# Substitutions in a nanobody designed against a DUF91 domain protein

A tyrosine on one of the target's helices sits at the centre of this site, with hydrophobic and charged neighbours around it and a β-strand alongside. The target is a DUF91 domain-containing protein from a Thermoprotei archaeon, and the binder is a 119-residue nanobody. All structures and effects described here are predictions from a structural model, unverified by experiment.

Target sequence: MYHGLKGSKVEVDVIIREGEVVAIEAESYAEEEDVDALALKTRYLERILGKRVAKAYIVAVNISKEALKRAKELGIEAISGNTVG

Starting nanobody: QVQLVESGGGLVQAGGTLKLSCAASGSSVSSLLMAWYRQAPGKQRELVASIALDDVTDYADSVKGRFTISKDNAENTLYLRMNSLKPEDTAVYYCKAYLFRDLRLYAYWGQGTQVTVSS

The predicted pose of the binder on its target:
Amino acid sequence: MYHGLKGSKVEVDVIIREGEVVAIEAESYAEEEDVDALALKTRYLERILGKRVAKAYIVAVNISKEALKRAKELGIEAISGNTVG
Amino acid sequence: QVQLVESGGGLVQAGGTLKLSCAASGSSVSSLLMAWYRQAPGKQRELVASIALDDVTDYADSVKGRFTISKDNAENTLYLRMNSLKPEDTAVYYCKAYLFRDLRLYAYWGQGTQVTVSS
């Protein structure tokens, strides 16, 4: 368990390179709800940063078929070792 | 450090109304992405409602038209008003907040408040 601030958990890392914002979330198992939540988080990041998130990644050991499909629908890049389902 | 404390849960008969509160400290609710989650026994925690910085709200299909998320900046509190409660709404309800700082998105959870809806 990683704690960047006391009593908190880091869910997304943000990289800003050459003016582009990239958001990265890691999961052990990604389900459709995790993909939908990342979309919500990226909209929040866009509002805070005043810039679009050029790419959002969900990186998982396992991803469900529903989550993979949803990621494609939302333009979120899924990187996983296995597709389950 | 953001702290979240939920209150307002309890036992209510089907068709009843409850209003949940989530008092925030350590940051203004106007600067946070906030949401209500719930977890029924033996089930995965699920998103119920969210409210963005521009006050755009979103709801799970199962609660649309019955639940209302809102915030009060002066009281630094997030609310969930639950109408027409059903036994399937029985769960522990959690407040969640996201804070962006130092190129990281941090999440904070409250301890939860129990809602029990009897038939």

Numbering is sequential along each chain, rather than by an antibody scheme. The central tyrosine is the target's Tyr44, which the starting nanobody approaches with all three of its binding loops, CDR1, CDR2 and CDR3. Part of CDR3 also pairs, backbone to backbone, with the target strand from Lys9 to Val14. Each mutant is made from the best design so far and compared with it.

## Ala107Asp

Introducing Ala107Asp gives a predicted decline in binding. Ala107, in CDR3, pairs with the backbone of the target's Lys9 and rests against Glu11. Aspartate trades these contacts for ones with Val10, including a hydrogen bond to its backbone. Although the binder gains contacts elsewhere, its Lys96 and Leu105 both lose their bonds to Glu11, suggesting that a larger, acidic side chain unsettles the strand pairing. Alanine is retained.

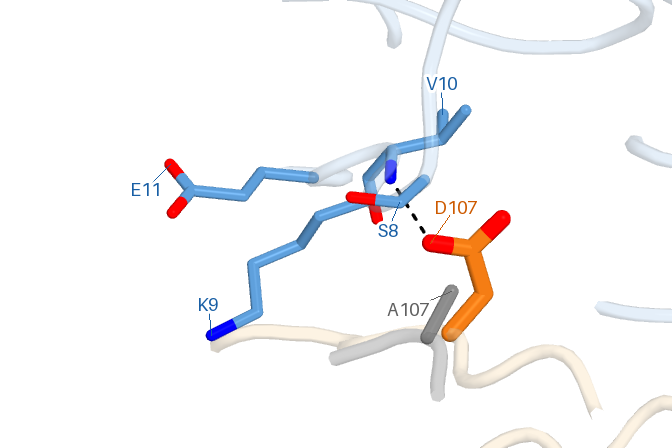
Ala107Asp beside the target's Ser8 to Glu11, with the old side chain in gray, the new one in orange and target residues in blue. The close-ups each come from a single predicted structure, whose polar contacts are dashed; the text follows the consensus of the predictions, so the two can differ.

## Leu33Phe

Bearing the Leu33Phe substitution, the binder is predicted to bind much less strongly. Leu33, in CDR1, lies against the target's Leu40 and Tyr44, whereas phenylalanine meets only Tyr44. The backbones of the binder's Ser31 and Phe100 also lose their hydrogen bonds to that tyrosine. The rigid ring probably disturbs the fit around it, and leucine stays.

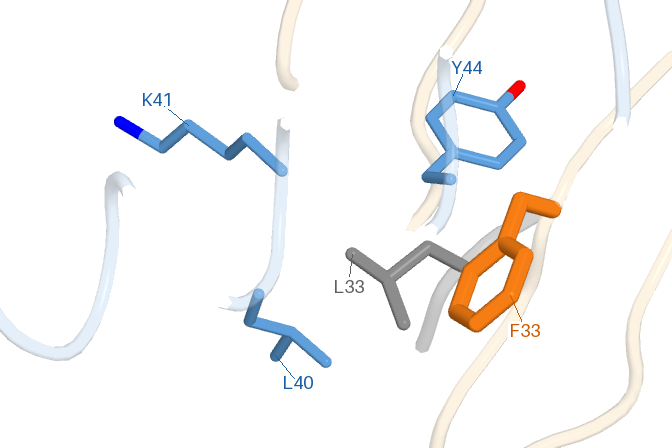
Leu33Phe with the target's Leu40, Lys41 and Tyr44.

## Leu103Arg

It would seem from the model that Leu103Arg leaves affinity lower. Leu103, in CDR3, pairs with the backbone of the target's Val14 and covers the side chains of Val14 and Ile16. Arginine keeps all this and adds a hydrogen bond to the Ile16 backbone, so the contacts alone do not explain the decline. A charge may be poorly suited to this hydrophobic patch. Leucine is kept.

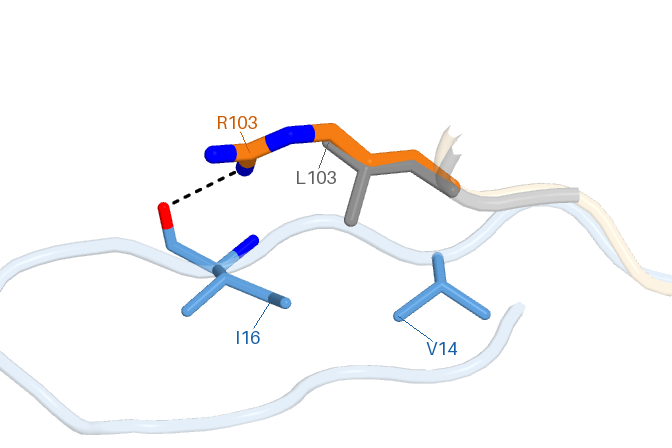
Leu103Arg with the target's Val14 and Ile16.

## Ser31Ile

In CDR1 of the binder, Ser31Ile greatly weakens predicted binding. Ser31 hydrogen-bonds through its backbone to the target's Tyr44, but the mutant cannot be placed reliably on the target. A bulky, β-branched residue may alter the loop shape that this bond requires. Serine remains.

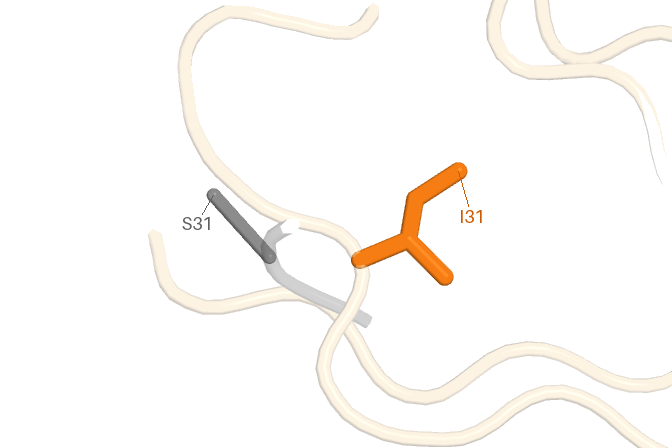
Ser31Ile laid onto the earlier design's pose, with no target residue close enough to be drawn.

## Lys96Tyr

The computed outcome of Lys96Tyr is a strongly destabilized complex. Lys96, at the base of CDR3, forms a salt bridge with the target's Glu11, while tyrosine finds no lasting partner. The binder's Trp109 gains contact with the target's Lys9, but the Ser31 bond to Tyr44 disappears. Losing the charge pair is the likely cause, and lysine is retained.

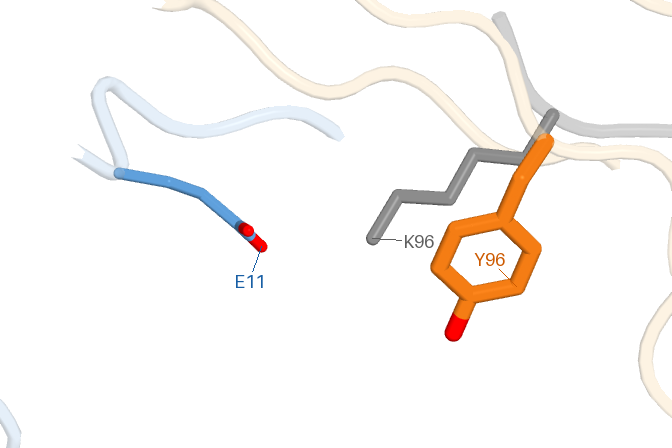
Lys96Tyr with the target's Glu11.

## Leu105Glu

Introduce Leu105Glu and the result is a steep decline in predicted binding. Leu105, in CDR3, pairs with the backbone of the target's Glu11 and Val12, and its side chain sits among Val12, Lys41 and Tyr44, bridging strand and helix. With glutamate, no dependable binding mode emerges. Burying a carboxylate here is presumably costly, even near a lysine. Leucine stays.

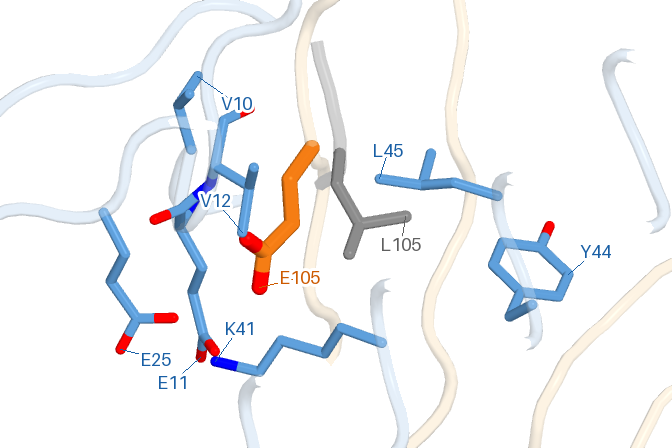
Leu105Glu laid onto the earlier design's pose, among target residues including Val12, Lys41 and Tyr44.

## Ala107Gly

With the Ala107Gly substitution, the binder is expected to bind more strongly. Glycine preserves the backbone pairing with the target's Lys9 and gives up alanine's contact with Glu11. No contact is gained, which suggests that the methyl group crowds the strand or that the extra backbone freedom eases pairing. This mutant becomes the best design so far.

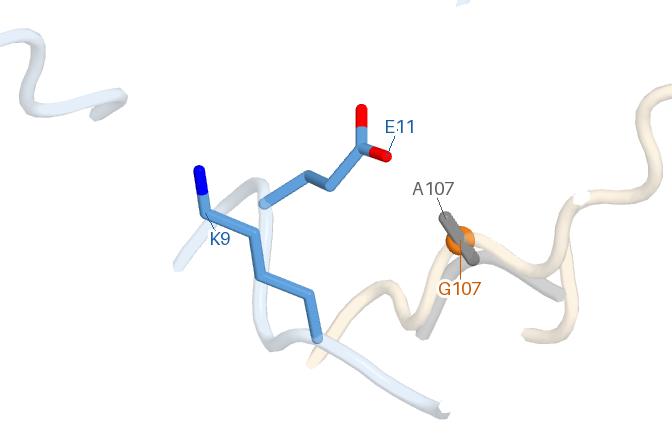
Ala107Gly with the target's Lys9 and Glu11.

## Leu103Gly

Leu103Gly appears to leave predicted affinity lower. The backbone pairing with the target's Val14 survives, but the side-chain contacts with Val14 and Ile16 vanish. Covering these hydrophobic residues seems to contribute something that pairing alone cannot supply, and leucine is kept.

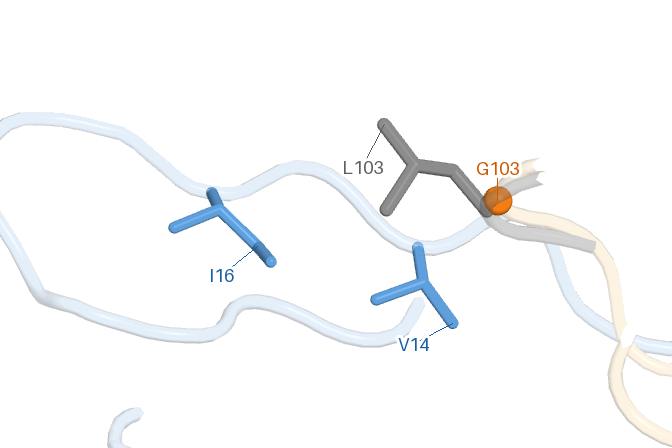
Leu103Gly with the target's Val14 and Ile16.

## Tyr108Thr

Near the end of the binder's CDR3, Tyr108Thr strengthens predicted binding. Tyrosine leans against Ser8, in the target loop leading into the strand, whereas threonine forms a hydrogen bond with it. A short hydroxyl-bearing side chain plausibly suits this small, polar partner better than an aromatic ring does. Thr108 joins Gly107 in the best design so far.

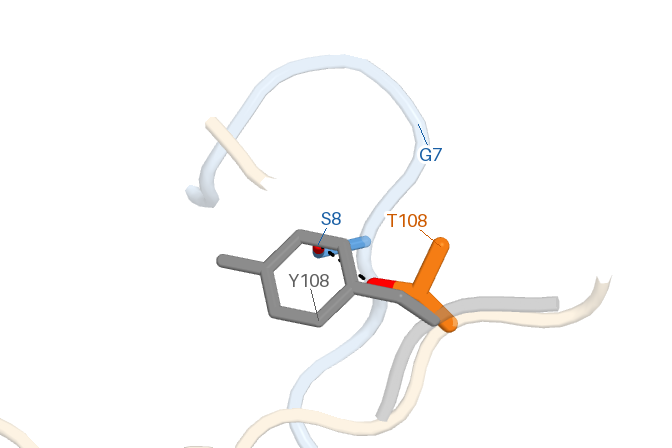
Tyr108Thr with the target's Gly7 and Ser8.

## Gly107Leu

The modelled outcome of Gly107Leu is a severely destabilized complex. Gly107 pairs with the backbone of the target's Lys9, while the leucine mutant has no well-defined position on the target. There is probably too little room beside the strand for a branched side chain. Glycine is retained.

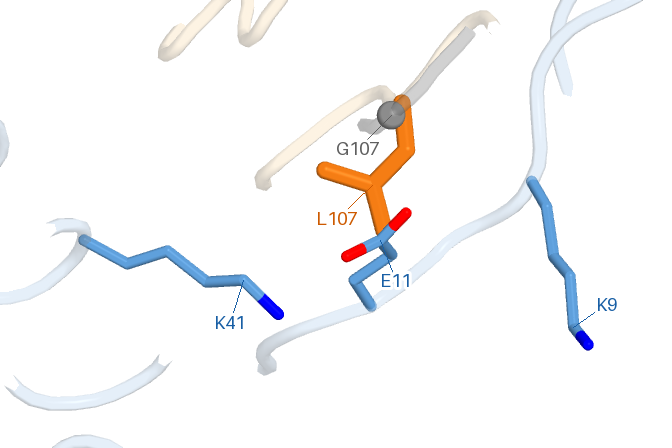
Gly107Leu laid onto the earlier design's pose, with the target's Lys9, Glu11 and Lys41.

## Gly107Lys

Introducing Gly107Lys brings a large predicted decline in binding. Lysine might in principle complement the target's Glu11, but where glycine pairs with Lys9, this mutant yields no trustworthy arrangement of the complex. Since acidic, hydrophobic and basic side chains all fare poorly here, size seems to matter more than charge. Glycine stays.

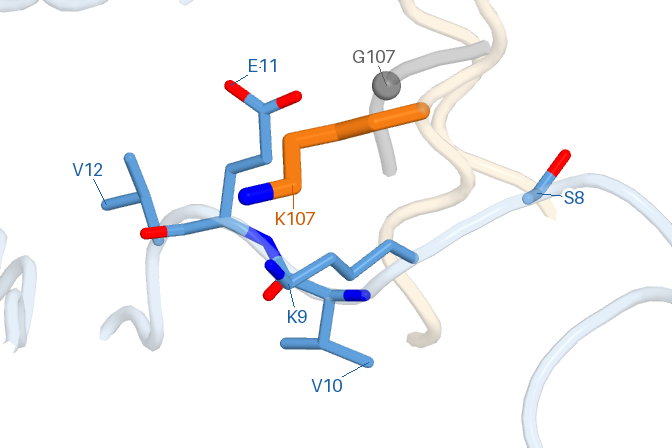
Gly107Lys laid onto the earlier design's pose, beside the target's Ser8 to Val12.

## Leu103Gly with Thr108 present

Bearing Leu103Gly alongside Gly107 and Thr108, the binder is predicted to bind less strongly. As before, it keeps the backbone pairing with the target's Val14 but loses leucine's hydrophobic contact with Val14 and Ile16. Thr108 apparently does not make that contact dispensable, so leucine remains.

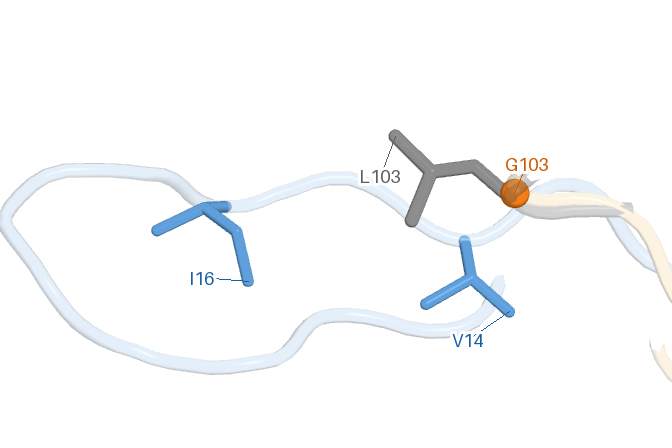
Leu103Gly with the target's Val14 and Ile16.

## Asp54Ser

It would seem that Asp54Ser leaves computed affinity far lower. Asp54, in CDR2, lies against the target's Arg47 and forms a salt bridge with it. Serine is shorter and uncharged, and the mutant's placement becomes uncertain. The charge pair likely helps anchor CDR2 to the helix. Aspartate is retained.

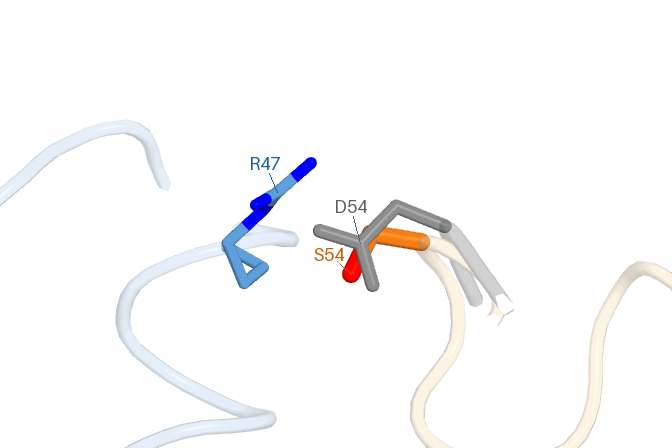
Asp54Ser laid onto the earlier design's pose, with the target's Arg47.

## Leu32Asp

The CDR1 substitution Leu32Asp weakens the binder's predicted hold on the target. Both side chains only graze the target's Tyr44, so the effect looks indirect. The binder's Ser31 loses its bond to Tyr44, and its Leu53 loses contact with Tyr44 and Ile48, although its Leu99 now reaches the target's Leu5. Leu32 may support the shape of the surrounding loops, and it is kept.

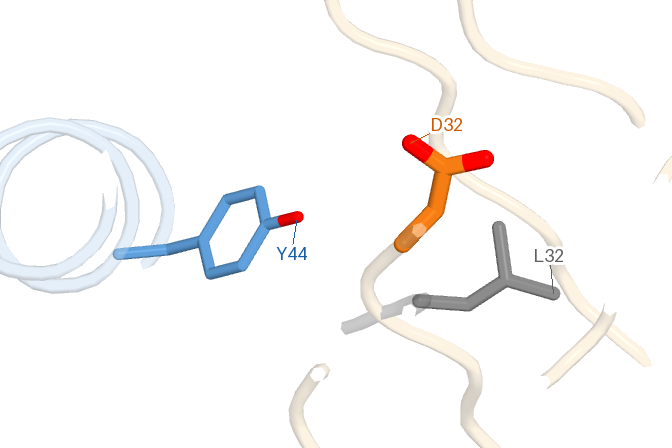
Leu32Asp with the target's Tyr44.

## Leu103Ile

The predicted outcome of Leu103Ile is a less stable complex. Isoleucine maintains the backbone pairing and side-chain contact with the target's Val14 but no longer reaches Ile16. The binder's Asp54 also fits less closely against Arg47. Branching nearer the backbone may leave the patch partly uncovered, despite equal size and similar hydrophobicity. Leucine stays.

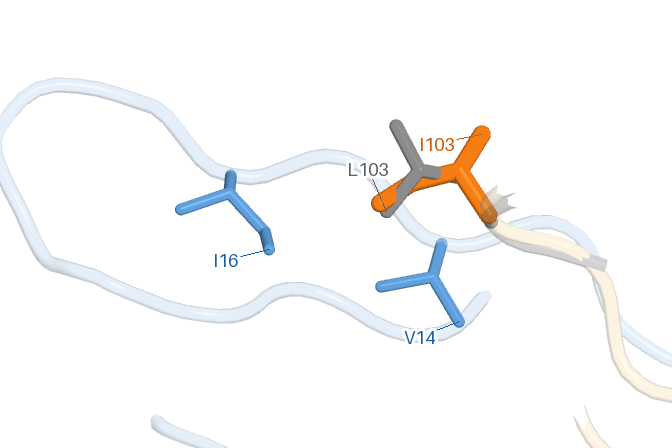
Leu103Ile with the target's Val14 and Ile16.

## Ser31Ile with Gly107 and Thr108 present

Introduce Ser31Ile into this later design and predicted binding falls sharply. This time the complex can be modelled, and isoleucine merely brushes the target's Tyr44, without serine's backbone hydrogen bond. The binder's Tyr106 gains contact with the target's Lys9, apparently to little benefit. The result is consistent with a change in CDR1 shape, and serine is retained.

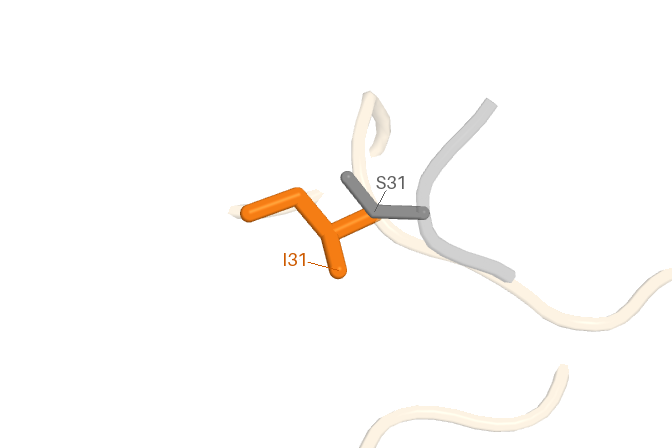
Ser31Ile, with no target residue close enough to be drawn.

## Leu103Trp

Bearing Leu103Trp, the binder is predicted to bind with about the same strength. Tryptophan keeps the backbone pairing with the target's Val14, covers Val14 and Ile16, and extends to Leu49 on the helix. The variants here suggest that an uncharged, hydrophobic side chain reaching Ile16 is sufficient, with extra bulk adding little. Leucine remains in place.

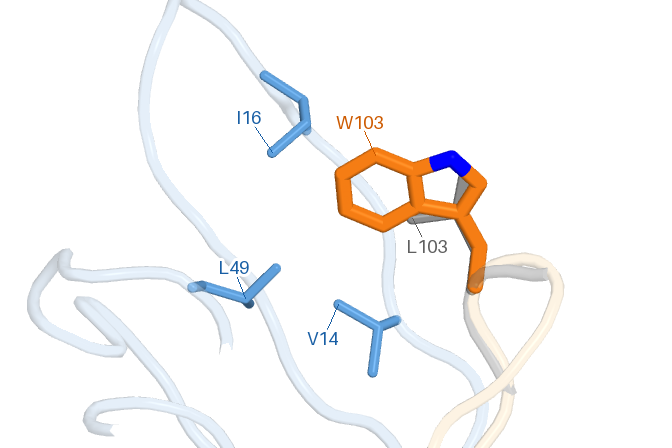
Leu103Trp with the target's Val14, Ile16 and Leu49.

## Ser50Glu

Ser50Glu would appear to lower predicted affinity. Ser50, in CDR2, sits against the target's Leu40, whereas glutamate forms a salt bridge with Arg43 instead. Meanwhile the binder's Leu33 loses contact with Leu40 and its Ser31 loses the bond to Tyr44. The new charge pair seems not to repay the disrupted fit along the helix, so serine is kept.

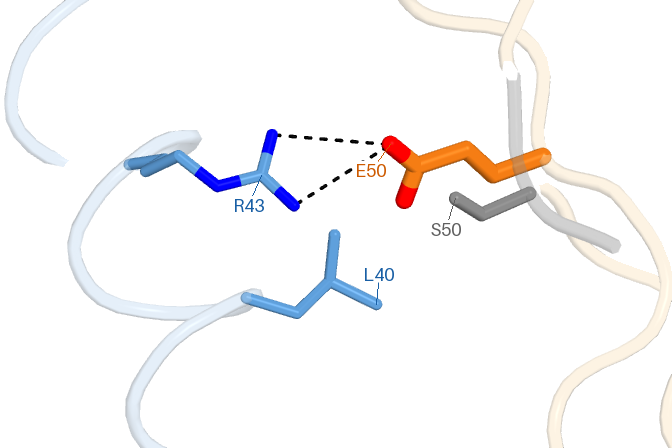
Ser50Glu with the target's Leu40 and Arg43.

## Gly107Ala

In the binder's CDR3, the reversion Gly107Ala weakens predicted binding. Alanine keeps the backbone pairing with the target's Lys9 and restores the contact with Glu11. Even a methyl group thus seems unwelcome here, whether the next residue is tyrosine or threonine. Glycine is retained.

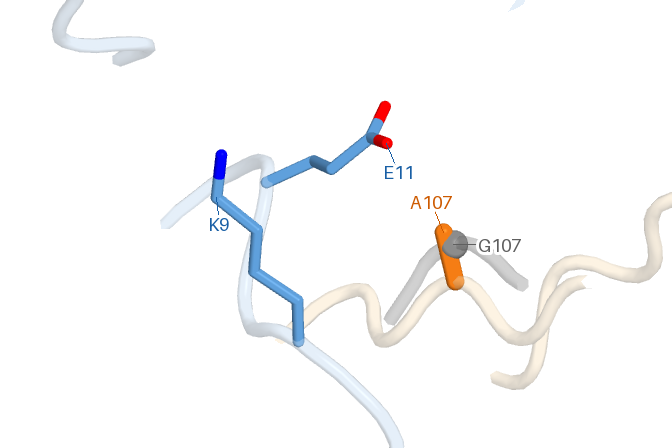
Gly107Ala with the target's Lys9 and Glu11.

## The resulting design

The best design overall carries Ala107Gly/Tyr108Thr. It is predicted to bind better than the starting nanobody, and its interface is modelled with confidence.

Final nanobody: QVQLVESGGGLVQAGGTLKLSCAASGSSVSSLLMAWYRQAPGKQRELVASIALDDVTDYADSVKGRFTISKDNAENTLYLRMNSLKPEDTAVYYCKAYLFRDLRLYGTWGQGTQVTVSS

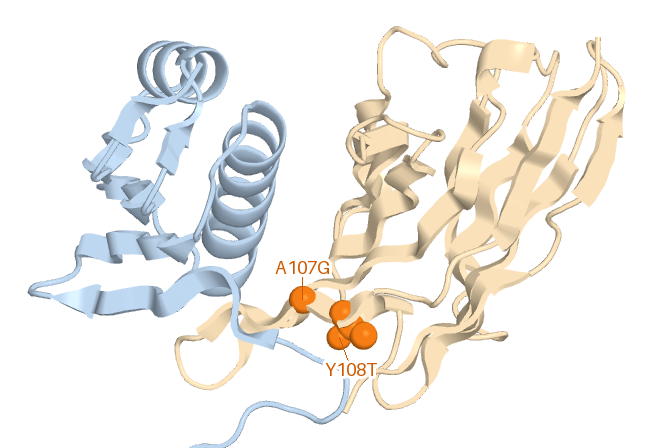
The whole final complex, with the target in pale blue, the binder in pale orange and the side chains that differ from the start as orange spheres.

## What this target wants from a binder

Along the target's strand, the predictions favor backbone pairing through the binder's positions 103, 105 and 107, each with its own side-chain preference. Position 103 suits leucine or tryptophan, covering the target's Val14 and Ile16. Position 105 suits leucine, lodged between strand and helix. Position 107 does best as glycine, followed by a threonine that hydrogen-bonds to the target's Ser8.

On the helix, they favor an undisturbed fit around the target's Tyr44 and Leu40, with small serines at the binder's positions 31 and 50 and leucines at 32 and 33. The binder's Leu53, Tyr98 and Phe100 also meet this helix, but their preferences are untested. Two charged binder residues appear important, Lys96 facing the target's Glu11 and Asp54 facing Arg47.

The predictions disfavor removing either of these charges, placing a charge on the hydrophobic surfaces, and adding bulk at positions 31, 33 or 107. They also caution against judging a substitution by the contacts it adds, since a new hydrogen bond or salt bridge can accompany weaker predicted binding.